Changing a minibinder against an archaeal B12 binding domain protein

The target is a B12 binding domain protein from Archaea.

Target sequence: MTSVLLIYPYFNNPHNRSSFRFPPLGLGYIAASLRNAGYDVDILDCTFMKREEALKKAKLAGADVVGIYSIVTMRNDSILFARHLRDSCGLLIAGGPLPSCDPVSFVNDFDVVVKGEGEHAMLELLGAYESGNDLQSVQGIVYRKRDNDRAKFSQNHAY

Starting minibinder sequence: MSILERLKEADKKAEVKKKRISKEDEVVADWLAKGFREQVKVIKEELKGDYSEEEIVEIARLWMRIAAKQFGIKNPEEEIEEILKEVRQ

Co-folded model of the target and the binder:
């Protein structure tokens, strides 16, 4: 069964800490959606971990597919995880508000950007990944073309 | 309006999300419970000295109840009180 690790690379610190921060609702929805579809899904929430510990745990998980959430304040850490894991998983996905707004800046370090809420796009993407099908028919993603060395991407829309 | 008053108003207005993902999904529920425990410690540390222990407990309870509603958790009270027992020590 394809294993999926969803990473929330937020690290609590004096400059970004909030007493009343809510966990990211969309990450929970994606995790539940993928588990209902039969995937083996786990969540790595880095909020209360040290960075070195979180990177180590992410690698030891050995997941086939890794999804990494990002917003503006988490950009550097999301890319850090991507570079740490790129050679240890089969598919590396960026998601969240920042990749949705600026997918080009993520496709150099990730295989795919999932735009928007992502539940349906993730299911279609994982289905294509498992079947060995190309990504051109998957809606709601931005990805690098398979035959280039430069940052080049295709954007699909669900409509 | 104080933190406590704002949270009381928010809790009264908050509705449980109709799509529930938390208690029926073991992985998501475990993630949320662990996150709640750690966030309540942050709340306690940040408000210490400015609020009484009773006020801090009530603030944390309200925050957890509001958060639980956002995630569609129908009956979070047992988990909330368990977490509050841990924090009081």

All structures and outcomes here come from computation rather than measurement, so real binding may differ.

1. Q: Following Asp25Trp, how does the binder's predicted binding compare with that of the starting design, our first template? A: It is worse. The change replaces a small acid in a binder loop with a bulky aromatic. Neither version settles into a reliable pose on the target, so there are no trustworthy contacts to explain the drop. The template stays.

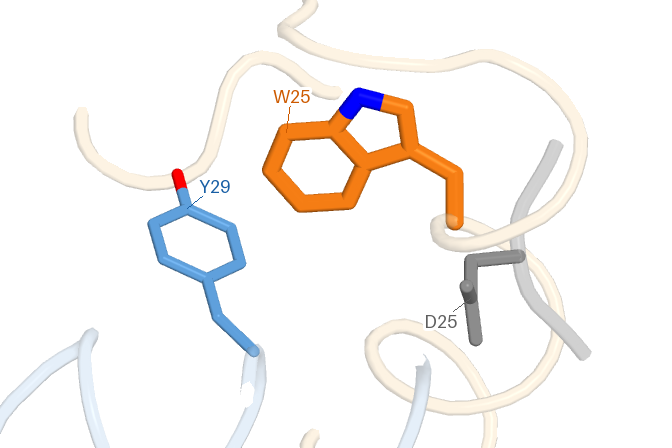
Asp25Trp near target Tyr29, with the old binder laid onto the new pose, the old side chain in gray, the new one in orange and the target in blue. Throughout, dashed lines are the polar contacts of just the one model drawn; the description keeps to bonds found in a majority of the models.

2. Q: Should Ile59Phe be considered a downgrade from the template? A: Yes, it is a predicted downgrade. A branched hydrophobic side chain in the binder's third helix becomes a larger, flat ring. The binder's placement is uncertain before and after, so we cannot say what the ring runs into, if anything. Ile59 is kept.

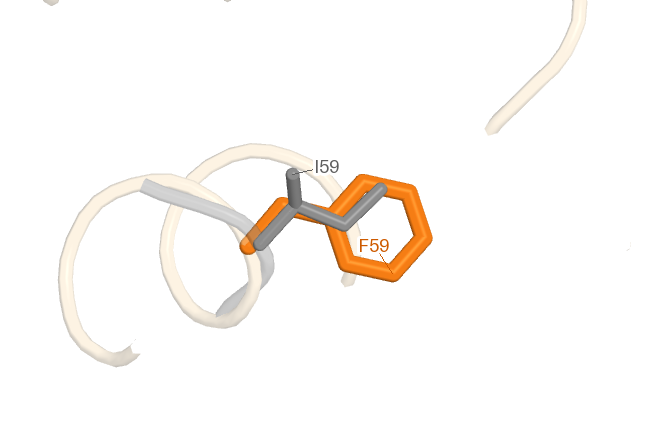
Ile59Phe, with the old binder laid onto the new pose and no target residue close enough to show.

3. Q: True or false: Val27Asp would boost the binder's affinity for the target. A: False; predicted affinity goes down. This puts a charge in place of a small hydrophobic group in the binder's second helix. Aspartate is generally costly to bury and a poor helix former, but with no dependable pose for either version, those are only possible causes. Val27 stays.

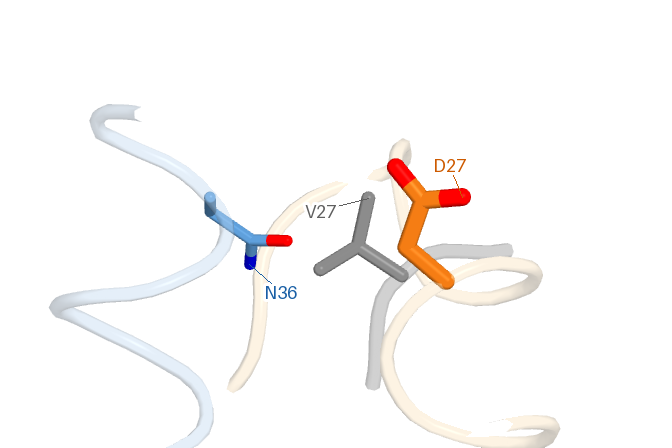
Val27Asp near target Asn36, with the old binder laid onto the new pose.

4. Q: Does Glu38Ala weaken or strengthen binding? A: It weakens the modelled binding. Further along the second helix, the binder gives up a long, acidic side chain for a methyl group. Alanine usually suits a helix, yet the complex remains too uncertain to reveal what is lost. The change is dropped.

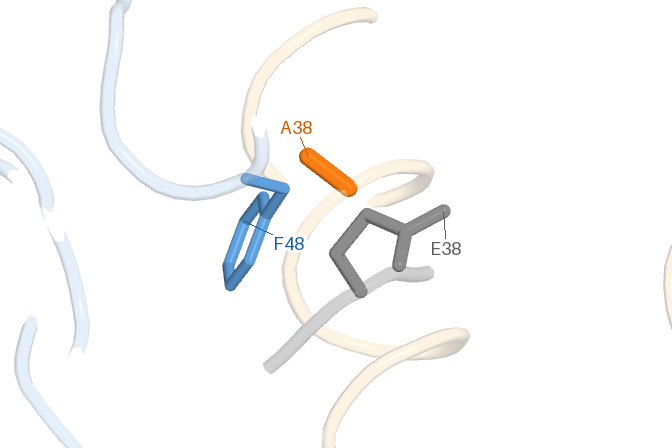
Glu38Ala beside target Phe48.

5. Q: Does Phe71Ile improve complementarity at the interface? A: No, computed binding worsens. This position in the binder's third helix stays hydrophobic but trades its ring for a smaller, branched shape. Again neither version docks convincingly, though the result suggests that being greasy is not enough here. We continue with the starting design.

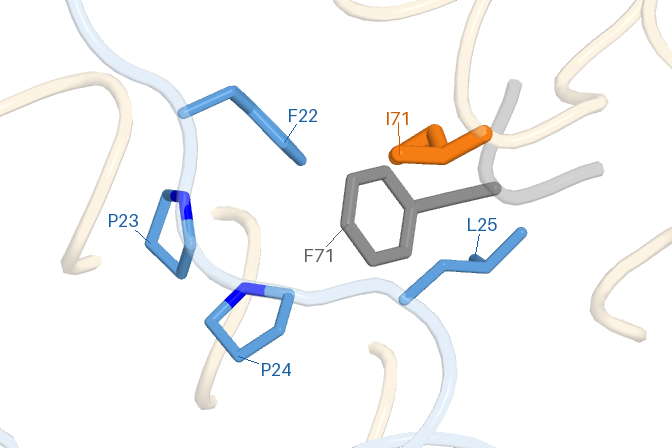
Phe71Ile alongside target Phe22, Pro23, Pro24 and Leu25.

6. Q: Does Glu46Asp make this binder stickier to the target? A: Yes, it is predicted to be stickier. The acid in the binder's second helix is shortened by one carbon, and a credible pose appears where there was none. Asp46 forms a salt bridge with target Arg17, and both rests against and hydrogen bonds to target Ser19. The shorter, less flexible side chain plausibly holds its charge at the right distance from this target loop. This design becomes the template.

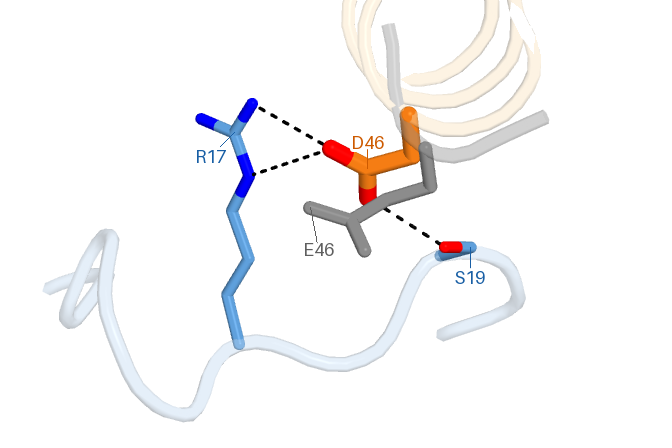
Glu46Asp with target Arg17 and Ser19.

7. Q: Following Phe71Asp, how does the binder compare with the template? A: It is predicted to bind far worse. In the template, the binder's Phe71 lies against target Pro23 and Leu25. With aspartate there, the binder no longer has a reliable pose at all. Those nonpolar neighbors offer a charge nothing to pair with, so the change probably both removes useful packing and adds the cost of stripping water from an acid. Phe71 stays.

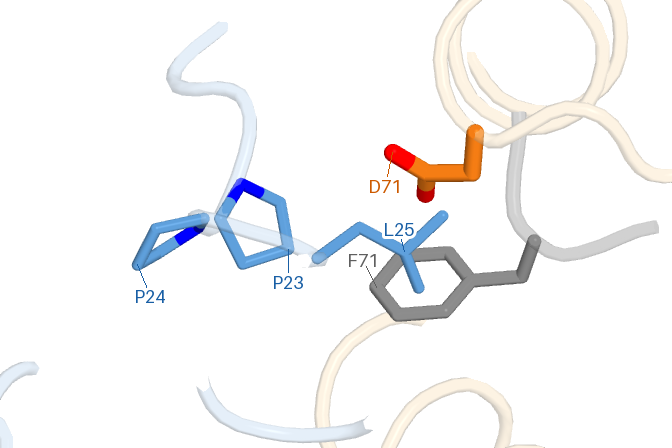
Phe71Asp facing target Pro23, Pro24 and Leu25.

8. Q: Is Glu45Gln a step down from the template? A: No, the prediction makes it essentially a lateral move. Glu45, in the binder's second helix, forms a salt bridge with target Arg17, while the neutral glutamine only grazes that residue. The bridge seems dispensable, perhaps because neighboring Asp46 already pairs with the same arginine. The template is unchanged.

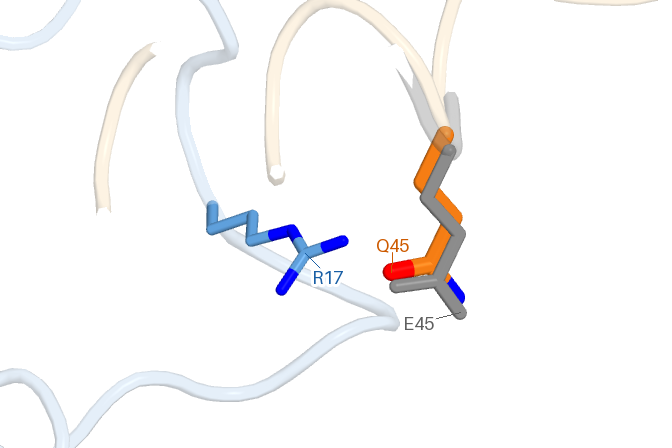
Glu45Gln next to target Arg17.

9. Q: True or false: Ala68Tyr would raise affinity for the target. A: True, computed affinity goes up. Neither alanine nor tyrosine at this spot in the binder's third helix keeps up any contact with the target. The new contact is elsewhere, between binder Val27 and target Ile43. The large ring may adjust how the binder's helices sit together, but the contacts do not establish a cause. Tyr68 is carried forward.

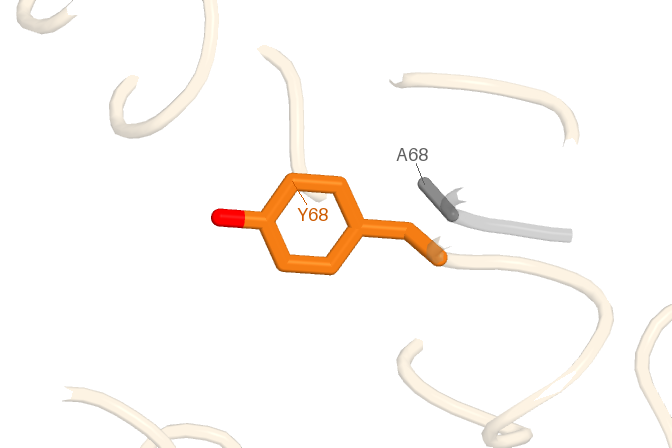
Ala68Tyr, with no target residue near enough to draw.

10. Q: Does Leu7Phe loosen or tighten the binder's hold? A: It tightens it, according to the prediction. Leu7, in the binder's first helix, only brushes target Phe20, whereas phenylalanine packs against it. The larger side chain likely closes a gap and covers more of the target's hydrophobic ring. Phe7 joins the template.

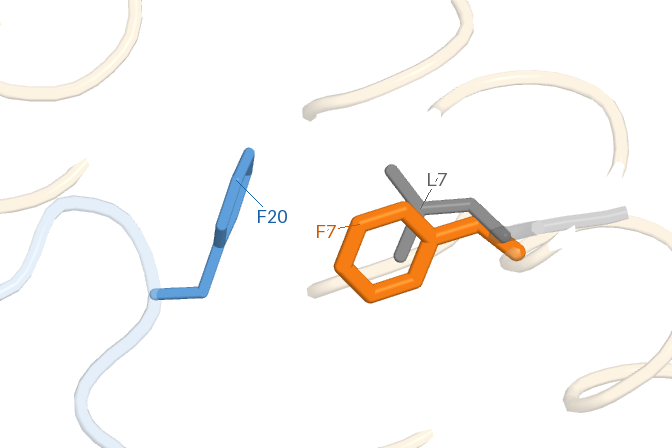
Leu7Phe against target Phe20.

11. Q: Does Lys19Gln give a better match to the target's surface? A: No, predicted binding is about unchanged. From a binder loop, Lys19 lies along target Tyr29 and forms salt bridges with target Glu117 and Glu119. Glutamine keeps no lasting contact with the target. That this costs so little is surprising, though charge pairs near water often yield little net gain, since each partner is well hydrated on its own. The template retains Lys19.

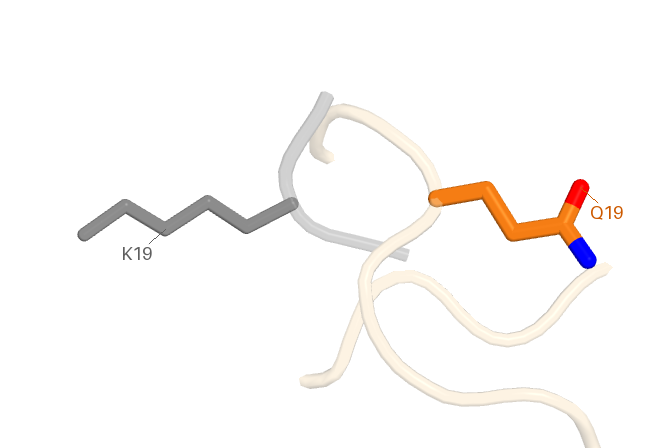
Lys19Gln, with the old binder laid onto the new pose and no target residue within drawing range.

12. Q: Does Gly35Tyr help the binder stick? A: Yes, the modelled binder is stickier. Gly35, in the middle of the binder's second helix, has no side chain and hardly reaches target Phe48. Tyrosine packs against target Phe22, Pro23, Thr47 and Phe48, and hydrogen bonds to the backbone of target Arg21. It appears to fill an empty pocket, with a ring for the largely nonpolar walls and a hydroxyl for the backbone. Replacing glycine may also steady the helix. This is the new template.

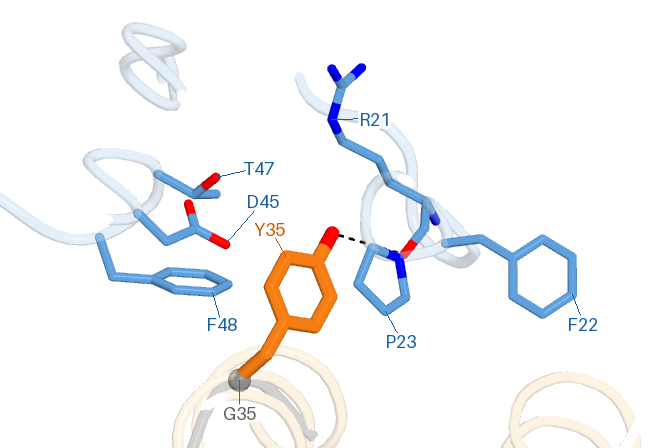
Gly35Tyr among target Arg21, Phe22, Pro23, Asp45, Thr47 and Phe48.

13. Q: Following Ile3Phe + Glu45Ala, how does binding compare with the template's? A: It is expected to be comparable. In the binder's first helix, position 3 packs against target Phe20 as either isoleucine or phenylalanine. Alanine at binder position 45 gives up the salt bridge to target Arg17 and scarcely touches it. The two effects could offset each other, but the earlier glutamine result suggests the bridge simply matters little. Neither change is kept.

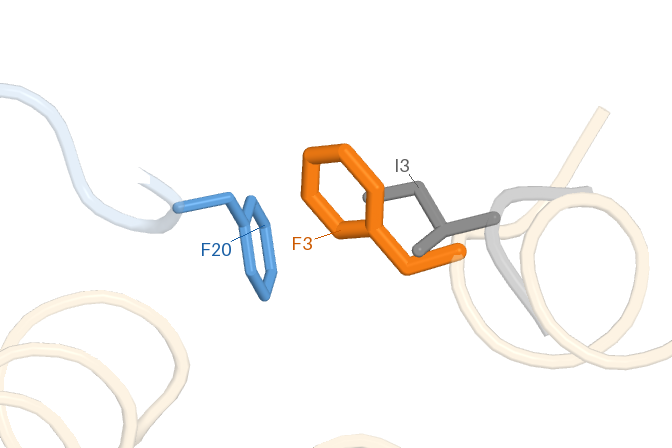
The Ile3Phe change beside target Phe20.

14. Q: Should we count Glu26Lys as a downgrade? A: No, it is predicted to be a sideways move. This reverses a charge near the start of the binder's second helix. One might expect lysine to be repelled by target Arg35, but both the old and new side chains only skim that residue, which probably explains the indifference. Glu26 remains.

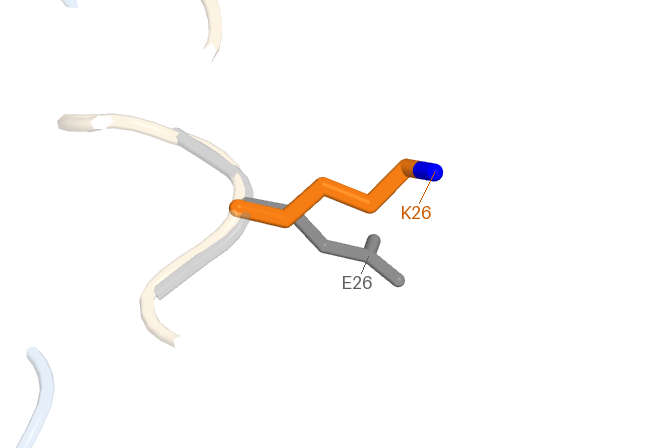
Glu26Lys, with no target residue close enough to appear.

15. Q: True or false: Asp25Ser would increase the binder's affinity. A: False; modelled affinity falls. Asp25, in the binder's loop, packs against target Arg35 and forms a salt bridge with it. Serine leaves Arg35 and touches target Ala32 instead. Nearby, binder Arg20 takes over from Lys19 in contacting target Tyr29, Glu117 and Glu119. The loop seems to rearrange, and serine may be too short to keep a hold on Arg35. The change is set aside.

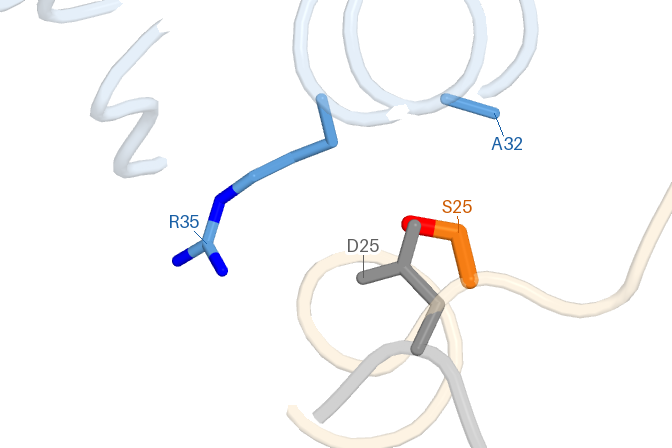
Asp25Ser with target Ala32 and Arg35.

16. Q: Does Phe71Tyr make binding weaker or stronger? A: Weaker, in the prediction. In the current template, binder Phe71 packs against target Pro23, Pro24 and Leu25, while tyrosine keeps only Leu25. The added hydroxyl probably fits poorly and shifts the ring off the prolines. Together with the isoleucine and aspartate results, this suggests a site that prefers a plain, nonpolar ring. Phe71 is kept.

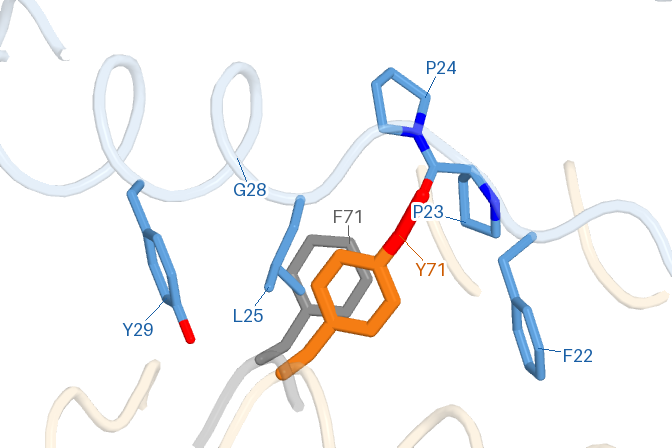
Phe71Tyr near target Phe22, Pro23, Pro24, Leu25, Gly28 and Tyr29.

17. Q: Does Asp25Asn + Trp63Phe improve the fit at the interface? A: Yes, predicted binding improves. Binder Asn25 loses the salt bridge to target Arg35 but, unlike serine, still packs against it, and adds contact with target Ala32 and a hydrogen bond to target Asn36. In the binder's third helix, Phe63 gives up tryptophan's hydrogen bond to the backbone of target Phe20, keeps the packing on Phe20 and Phe22, and also reaches target Arg21.

Elsewhere, binder Val27 now meets target Val41, binder Val28 meets target Gly28, and binder Gln39 meets target Arg21. The binder may be seating more closely, but neither change is tested alone, so the credit belongs to the pair. Both enter the template.

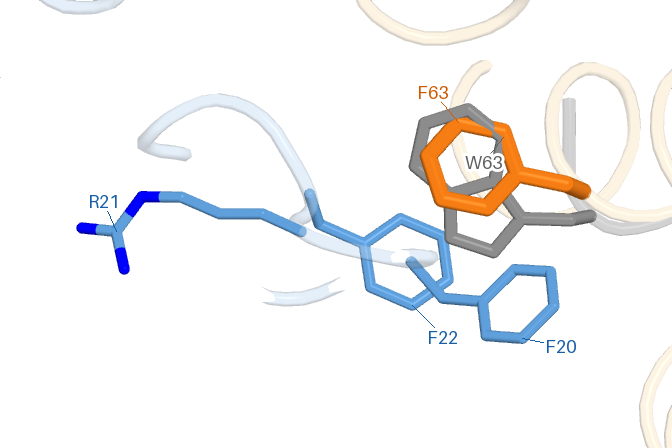
The Trp63Phe change with target Phe20, Arg21 and Phe22.

18. Q: Does Ile3Leu make the binder any stickier? A: No, it is computed to be about equally sticky. Leucine in the binder's first helix packs against target Phe20 just as isoleucine does. Phenylalanine also made this contact, so the position seems to accept hydrophobic side chains of various shapes. The template keeps Ile3.

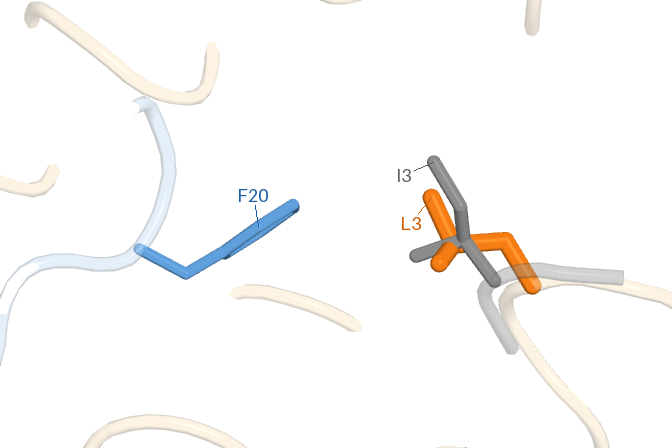
Ile3Leu beside target Phe20.

The best design overall is design 17, which carries Leu7Phe + Asp25Asn + Gly35Tyr + Glu46Asp + Trp63Phe + Ala68Tyr. It is predicted to bind far better than the starting design, and its modelled interface is confident.

Final minibinder sequence: MSILERFKEADKKAEVKKKRISKENEVVADWLAKYFREQVKVIKEDLKGDYSEEEIVEIARLFMRIAYKQFGIKNPEEEIEEILKEVRQ

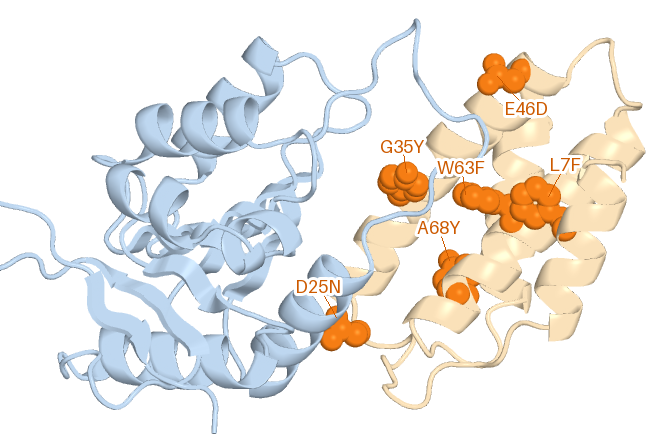
The whole final complex, with the target in pale blue, the binder in pale orange and the side chains that differ from the start as orange spheres.

So what does this target want? The predictions favor hydrophobic, often aromatic, cover for its loop from Phe20 to Pro24 and the start of the following helix. Binder Ile3, Phe7, Ile43, Ile59 and Phe63 gather around target Phe20, with phenylalanine preferred to leucine at position 7. Binder Tyr35 fills the space by target Phe22, Pro23 and Phe48 while bonding to the backbone, and Phe71 covers target Pro23 and Leu25. Binder Trp31 packs against the target's Pro23 and Pro24 and hydrogen bonds to its Asp45, and binder Gln39 bonds to the backbone of target Ser18 and Ser19, though neither position was varied.

Among polar contacts, the predictions favor a short acid at binder position 46, facing target Arg17 and Ser19. At position 25 they favor a side chain that stays against target Arg35, either aspartate or, in company with Phe63, asparagine. Tyrosine at position 68 helps without a steady target contact of its own. The charges at binder positions 19, 26 and 45 appear negotiable, so a salt bridge in a model need not be an important one.

The predictions argue against a charge at binder position 71 above all, and also against tyrosine or isoleucine there and serine at position 25. Trp25, Asp27, Ala38 and Phe59 in the binder are disfavored too, although they were tried only before it had a reliable pose.